The target was a transposon-transfer assisting protein from Bacillota. Its binding site combined helices and adjoining loops, with hydrophobic side chains flanked by acidic ones.

Target sequence: MDFTGEEKILMMLYSPGDRPGLYQALGEMRGQLEHDEKELRALTDRVMEKLEQMTDEDFDQLDLYPDI

The binder was a 125-residue nanobody (VHH) with the starting sequence: DVQLVESGGGLVQPGGSLRLSCAASGFTSRILLMGWFRQAPGKEREFIGAILVRNGNTYYAVSEKGRFTISRDNSKNTLYLQMNSLRPEDTAVYYCAAATRILSGLSDPEDYDYWGQGTLVTVSS

Computed backbone of the complex, before any changes:
């Protein structure tokens, strides 16, 4: 499963360290977005869809520090 | 629009500590990230670290881990940089920055939409 740089940054920012926790954190953040935050909503939706399609093991192997 | 105002800079002895503040005002509901940068004379602006406003998670440049701590007071929209064990090479203008969008990096100044005017920190005996 490949992620873009922006997707990796979003995951790094919200991840508690595991896939189910990240999915939940993104879902909570998504629910708090204002009407006009369409770009962040779309990015979040793409990441959440990709998280649904991967295993916890695949997630644990990700390098989420693409640019520090 | 968002306005950022740094304060707390000054002269400090090597080994000393200093806490910088950055007050955010204006249309702050769209801030996603706040960060600290610094620029020493003759050098490029250097990333120190950032905080994600919504959850308080912090991220630091590798070179600054262990001496600097970023925190934020949500009730006052104020970002802090606690600097300990200061060295002469920490002498620089320190900048507060804010981003309203997630782009491809945390450390690139071009990804930050708003900037303060900076506060000077001088570390000298």
């Amino acid at each position: 499963m490949d992620f873009t740089g922006e997707e990796k940054i979003l995951m790094m920012l919200y991840s508690p360290g595991d896939r189910p926790g990240l999915y939940q954190a993104l879902g909570e953040m998504r629910g708090q977005l204002e009407h006009d935050e369409k770009e962040l909503r779309a990015l979040t939706d793409r990441v959440m869809e990709k998280l649904e399609q991967m295993t916890d093991e695949d997630f644990d192997q990700l390098d989420l520090y693409p640019d520090i | 629009d968002v306005q950022l105002v740094e304060s707390g800079g000054g002269l400090v002895q090597p080994g000393g500590s200093l806490r910088l503040s950055c007050a955010a005002s204006g249309f702050t509901s769209r801030i996603l990230l706040m960060g600290w940068f610094r620029q020493a004379p003759g050098k490029e602006r250097e990333f120190i670290g950032a905080i994600l406003v919504r959850n308080g998670n912090t991220y630091y440049a590798v070179s600054e881990k262990g001496r600097f701590t970023i925190s934020r007071d949500n009730s006052k929209n104020t970002l802090y940089l606690q600097m300990n064990s200061l060295r002469p090479e920490d002498t620089a203008v320190y900048y507060c920055a804010a981003a309203t969008r997630i782009l491809s990096g945390l450390s690139d100044p071009e990804d930050y939409d708003y900037w303060g005017q900076g506060t000077l920190v001088t570390v000298s005996s």

All structures and outcomes were computed, and none was tested by experiment. Residues are numbered sequentially along each chain, not by an antibody scheme. Each step introduced one or more mutations into the current lead, initially the starting design, and was compared with it.

## Step 1: R54A

R54A ranked worse than the starting design. Arg54, in the binder's CDR2 loop, had formed a salt bridge with target Glu37, which alanine cannot make. The variant could not be placed reliably on the target, so the lost charge pairing was only a plausible cause.

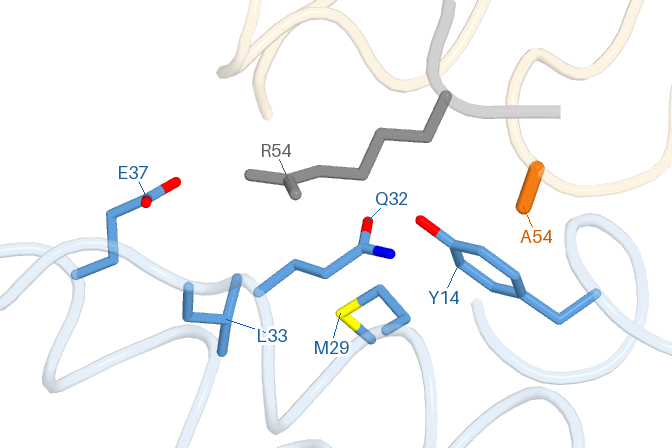
R54A near target Tyr14, Gln32 and Glu37, with the old side chain in gray, the new one in orange and target residues in blue. Throughout, dashed lines are the polar contacts of just the one model drawn; some don't hold up in repeat predictions, and the text doesn't count them.

## Step 2: R30F+L106W

The double mutant R30F+L106W scored below the starting design. In CDR1, Arg30 had formed salt bridges with target Glu34 and Asp36, while Leu106 in CDR3 had rested against target Ile9 and Met12. Phenylalanine removed a complementary charge and tryptophan added considerable bulk. No dependable binding geometry emerged, and either change could have been responsible.

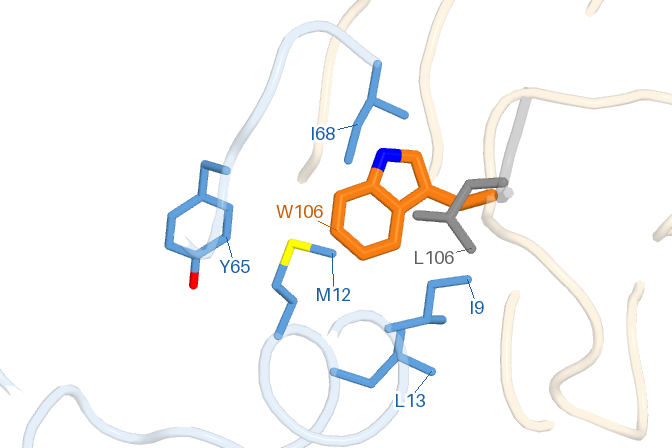
L106W beside target Ile9, Met12, Leu13, Tyr65 and Ile68.

## Step 3: R30T+S107Y

R30T+S107Y was predicted to bind more weakly than the starting design. Threonine could not reproduce the salt bridges of binder Arg30, and tyrosine introduced a large ring where CDR3 Ser107 had only grazed target Asp67 and Ile68. The modelled complex was too uncertain to show new contacts, and the two effects could not be separated.

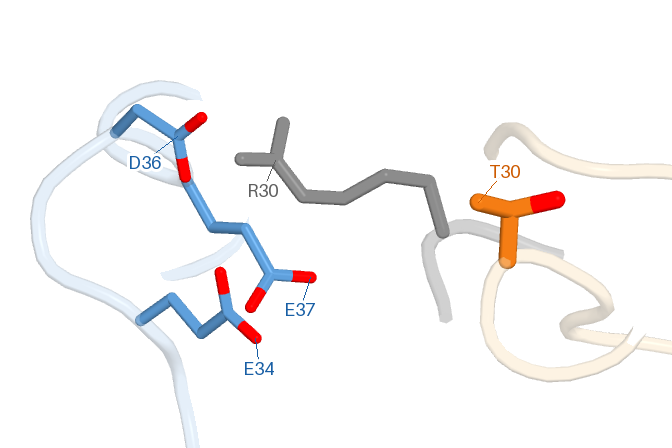
R30T with target Glu34, Asp36 and Glu37.

## Step 4: S104A

S104A ranked about level with the starting design, which remained the current lead. Ser104 in CDR3 had made marginal contact with target Glu6 and Ile9, whereas alanine sat against target Gly5. The serine hydroxyl therefore appeared to contribute little in this background.

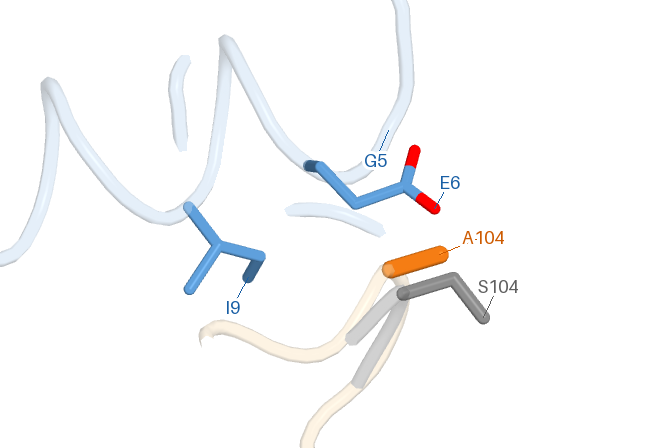
S104A next to target Gly5, Glu6 and Ile9.

## Step 5: N57R+G105S

N57R+G105S was predicted to bind more tightly and became the current lead. Asn57 in CDR2 had scarcely reached target Leu13, but the longer arginine hydrogen-bonded to the target backbone at Leu13, Tyr14 and Ser15. In CDR3, Ser105 brushed target Ile9 just as glycine had. The new hydrogen bonds offered one explanation, although serine might also have helped by restricting loop flexibility.

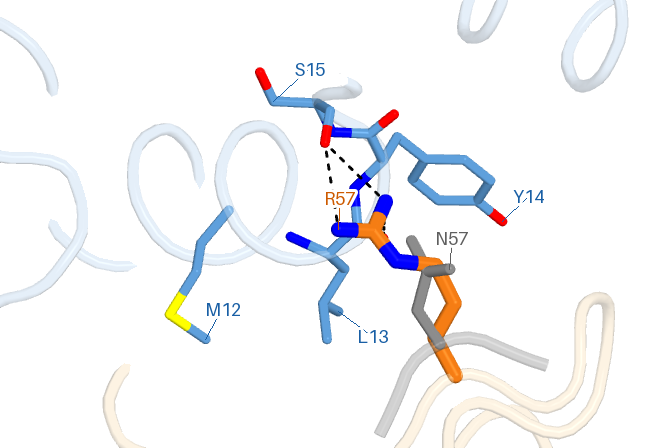
N57R alongside target Met12, Leu13, Tyr14 and Ser15.

## Step 6: R54A

Introduced into the new lead, R54A was expected to reduce affinity. The salt bridge to target Glu37 disappeared, leaving alanine in glancing contact with target Tyr14. Binder Tyr59 gained packing against target Met12, but this apparently did not make up for the missing arginine.

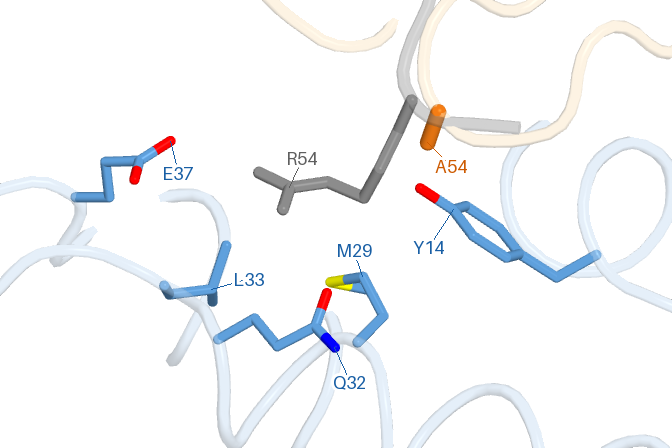
R54A with target Tyr14, Met29, Gln32, Leu33 and Glu37.

## Step 7: I102L+L106R

I102L+L106R ranked far worse than the current lead. Both CDR3 residues had covered largely nonpolar surface: Ile102 lay against target Glu6, Ile9, Leu10, Leu40 and Leu43, and Leu106 against target Ile9, Met12 and Ile68. Placing a charge on the latter patch may have been costly, as may the altered branching at position 102. Without a trustworthy model of the complex, neither explanation could be checked.

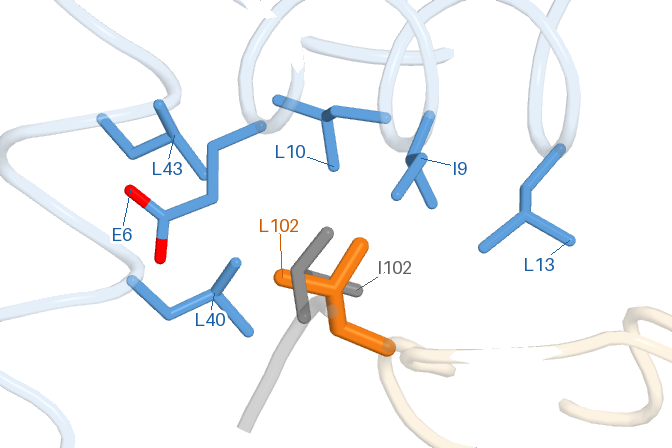
I102L among target Glu6, Ile9, Leu10, Leu13, Leu40 and Leu43.

## Step 8: L52A

L52A scored far above the current lead and was carried forward. Leu52 in CDR2 had contacted target Leu13 and Tyr14, whereas alanine retained only Leu13, and the surrounding interface rearranged. Binder Arg54 settled against target Tyr14 and switched its salt bridge from target Glu37 to Glu28, while binder Asn55 gained a hydrogen bond to the backbone of target Met12. Target Leu13 lost its packing with binder Leu33 and its backbone hydrogen bond with binder Arg57. The smaller side chain probably allowed CDR2 to seat in a way that leucine had obstructed.

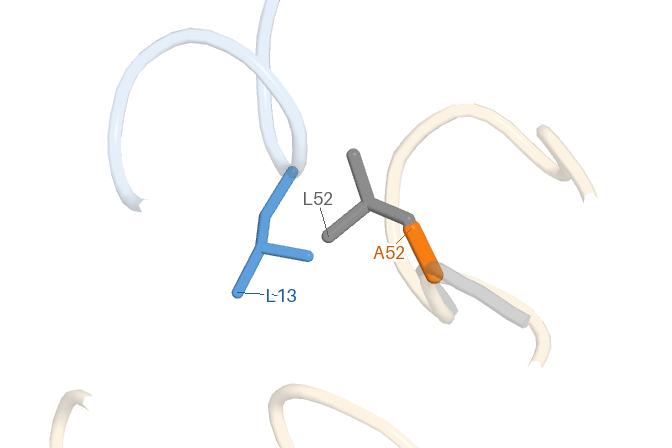
L52A beside target Leu13, with the old binder superimposed on the new pose.

## Step 9: R54T

With R54T, the nanobody was predicted to bind worse than the current lead. Threonine stayed against target Tyr14 and hydrogen-bonded to the backbone of target Leu13, but gave up the salt bridge to target Glu28. Binder Asn55 lost its packing on target Tyr14, while binder Arg30 gained a salt bridge to target Glu37 and binder Leu32 met target Leu13. These mixed changes did not clearly explain the result.

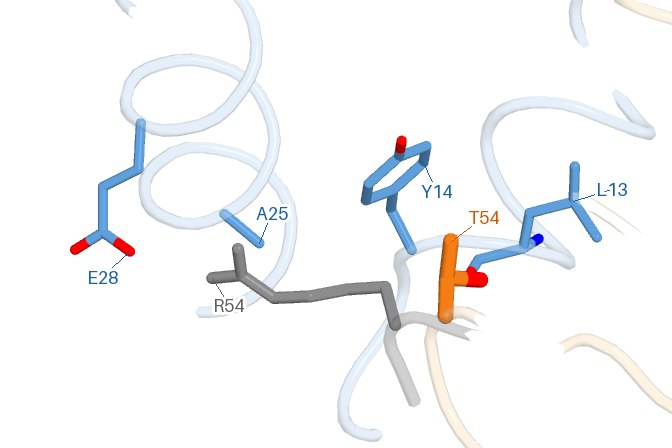
R54T near target Leu13, Tyr14, Ala25 and Glu28.

## Step 10: R54S

R54S was expected to enhance affinity, and this variant became the current lead. Serine kept the contact with target Tyr14 without the salt bridge to Glu28. Hydrogen bonds from binder Tyr60 to target Ile68 and from binder Ser104 to target Glu6 were also lost, so the contacts did not account for the gain. Given the threonine result, a small, unbranched side chain may have suited the rearranged loop.

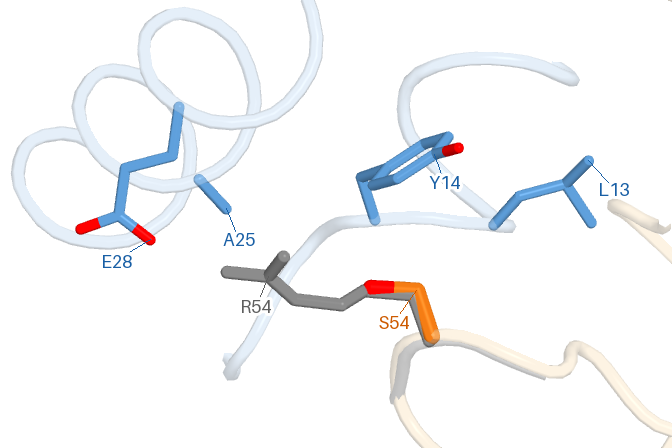
R54S near target Leu13, Tyr14, Ala25 and Glu28.

## Step 11: R30M+L33I

The CDR1 pair R30M+L33I scored far below the current lead. Methionine made no persistent target contact where arginine had paired with target Glu34 and Asp36. Binder Ile33 packed against target Leu13, which leucine had only skimmed. Elsewhere, binder Arg57 gained a hydrogen bond to the backbone of target Ser15, and binder Leu106 lost contact with target Met12. Removal of the positive charge was a likely contributor, although it was not tested alone.

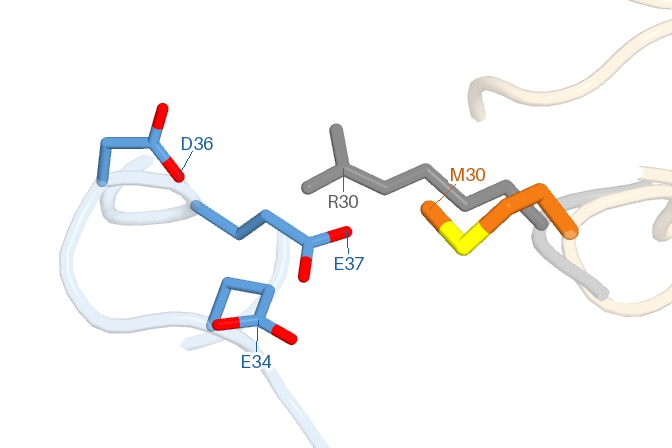
R30M with target Glu34, Asp36 and Glu37.

## Step 12: R30H+L103N

R30H+L103N was predicted to bind more weakly than the current lead. Histidine, shorter than arginine and mostly neutral, replaced the salt bridges with a faint contact to target Glu34. In CDR3, Leu103 had packed against target Ile9, whereas the polar asparagine only grazed target Gly5, Glu6 and Ile9. Binder Leu106 also lost contact with target Ile68, so both electrostatic and hydrophobic losses may have contributed.

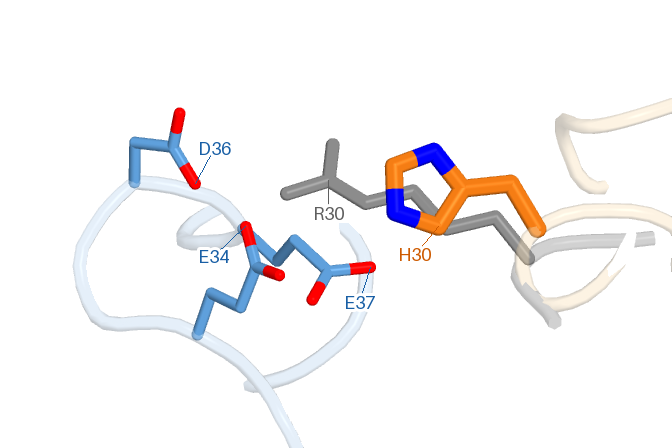
R30H beside target Glu34, Asp36 and Glu37.

## Step 13: L106P

L106P was expected to reduce affinity greatly. Proline retained target Ile9 and Ile68 but no longer reached Met12. Binder Tyr59 lost its hydrogen bond to the backbone of target Leu64, although binder Leu33 regained target Leu13. Besides covering less of the hydrophobic patch, proline may have constrained the CDR3 backbone unfavorably.

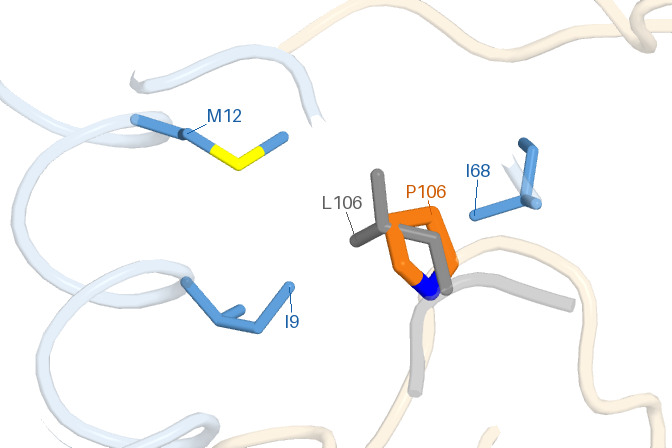
L106P with target Ile9, Met12 and Ile68.

## Step 14: R57Y+I102R

The R57Y+I102R variant ranked worse than the current lead. Tyrosine preserved the packing of binder Arg57 against target Tyr65 but not its hydrogen bond to that residue. Binder Arg102 formed salt bridges with target Glu6 and Glu39, yet lost isoleucine's contact with target Leu40 and approached the positively charged target Arg46. Binder Val62 also lost contact with target Asp67. Repulsion and poorer packing may have outweighed the new salt bridges, but neither mutation was isolated.

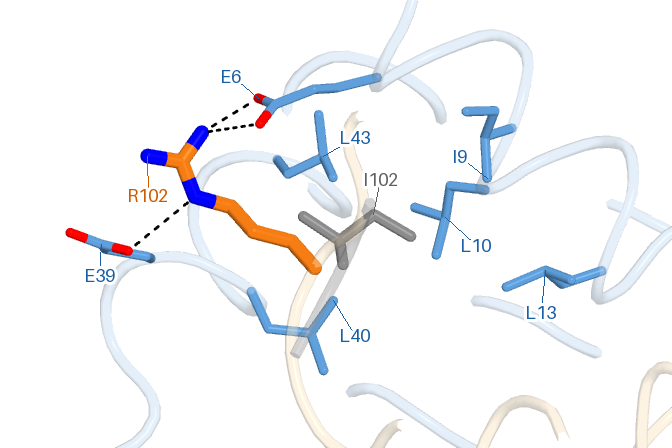
I102R among target Glu6, Ile9, Glu39, Leu40 and Leu43.

## Step 15: L106F

L106F scored below the current lead. Phenylalanine kept leucine's contacts with target Ile9, Met12 and Ile68 and added Leu13. Further contacts appeared elsewhere, including a main-chain hydrogen bond between binder Val62 and target Ile68. These gains left the outcome unexplained, although a rigid aromatic ring may have fitted the patch less well than leucine.

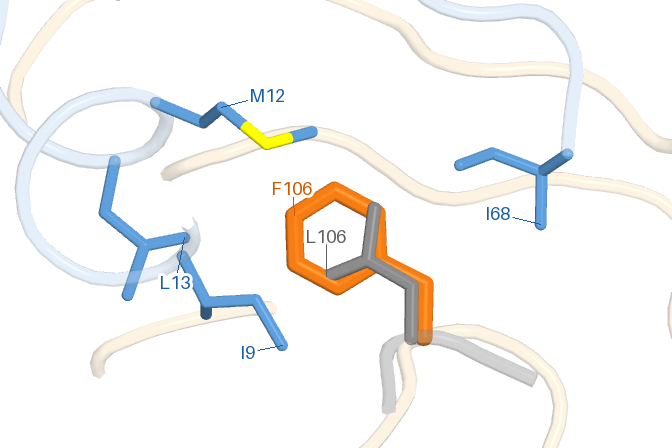
L106F beside target Ile9, Met12, Leu13 and Ile68.

## Step 16: R57P

R57P was predicted to bind much more weakly than the current lead. The hydrogen bond and packing with target Tyr65 gave way to slight contact with target Met12 and Leu13. Hydrogen bonds to the target backbone were also lost, from binder Asn55 to Met12 and Leu13 and from binder Tyr59 to Leu64, although binder Ser54 gained one to Leu13. Proline probably distorted CDR2 and displaced its neighbors.

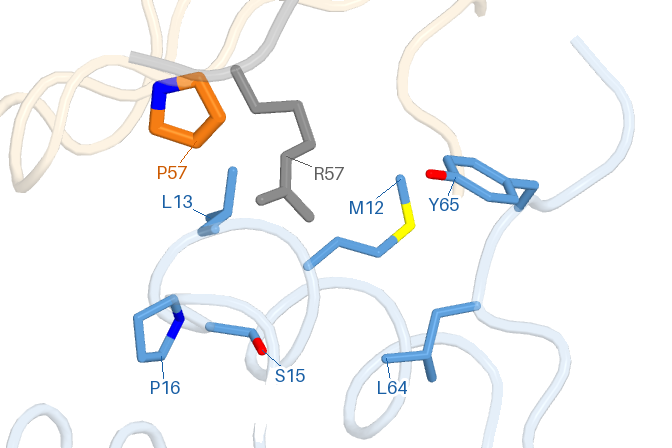
R57P near target Met12, Leu13, Leu64 and Tyr65.

## Step 17: R57N+L106I

R57N+L106I ranked better than the current lead and replaced it. The restored binder Asn57 still lay against target Tyr65 but hydrogen-bonded to the backbone of target Met12 instead. Binder Ile106 kept target Met12 and Ile68 while releasing Ile9. In addition, binder Tyr59 gained packing on target Pro66, and binder Tyr60 recovered its main-chain hydrogen bond with target Ile68. Closer engagement of the target's C-terminal loop may explain the gain, which could not be assigned to either mutation alone.

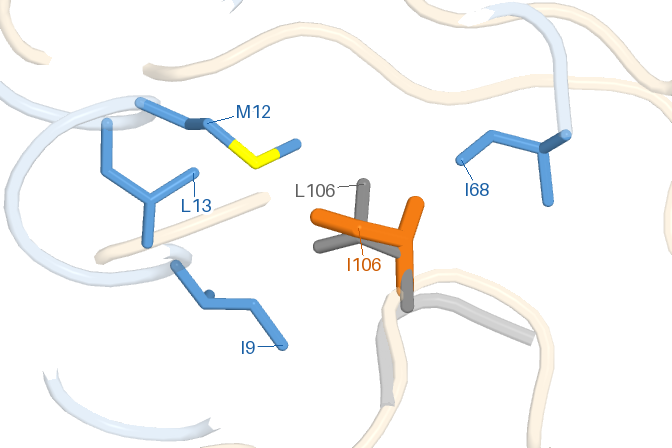
L106I with target Ile9, Met12, Leu13 and Ile68.

## Final design and target preferences

The step 17 variant was the best overall. It carried L52A+R54S+G105S+L106I, ranked far better than the starting design and had a confidently predicted interface.

Final sequence: DVQLVESGGGLVQPGGSLRLSCAASGFTSRILLMGWFRQAPGKEREFIGAIAVSNGNTYYAVSEKGRFTISRDNSKNTLYLQMNSLRPEDTAVYYCAAATRILSSISDPEDYDYWGQGTLVTVSS

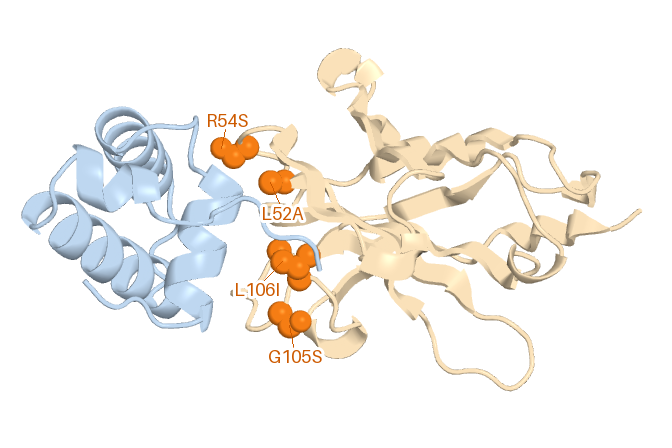
The whole final complex, with the target in pale blue, the binder in pale orange and side chains that differ from the start as orange spheres.

The predictions favored a compact CDR2 against target Met12 to Ser15. Alanine at binder position 52 gave the only large gain from a single step. With it in place, serine at 54 ranked above arginine and threonine below, whereas alongside Leu52, arginine had outranked alanine. Binder Asn55, Asn57 and Tyr59 supplied hydrogen bonds to the target backbone, and both asparagine and arginine at 57 featured in improved variants.

In CDR3, the predictions favored aliphatic side chains: Ile102 against target Leu40 and Leu43, Leu103 against target Ile9, and leucine or isoleucine at 106 against target Met12 and Ile68. Positive charge suited the acidic margins, where binder Arg30 ultimately paired with target Glu37 and framework Lys65 with target Asp67. Framework Phe47, Tyr60 and Val62 also held the target's C-terminus.

The clearest changes to avoid were proline at binder positions 57 and 106, followed by phenylalanine at 106. Every variant that replaced Arg30 or put arginine at 102 or 106 also ranked worse, although each carried a second mutation.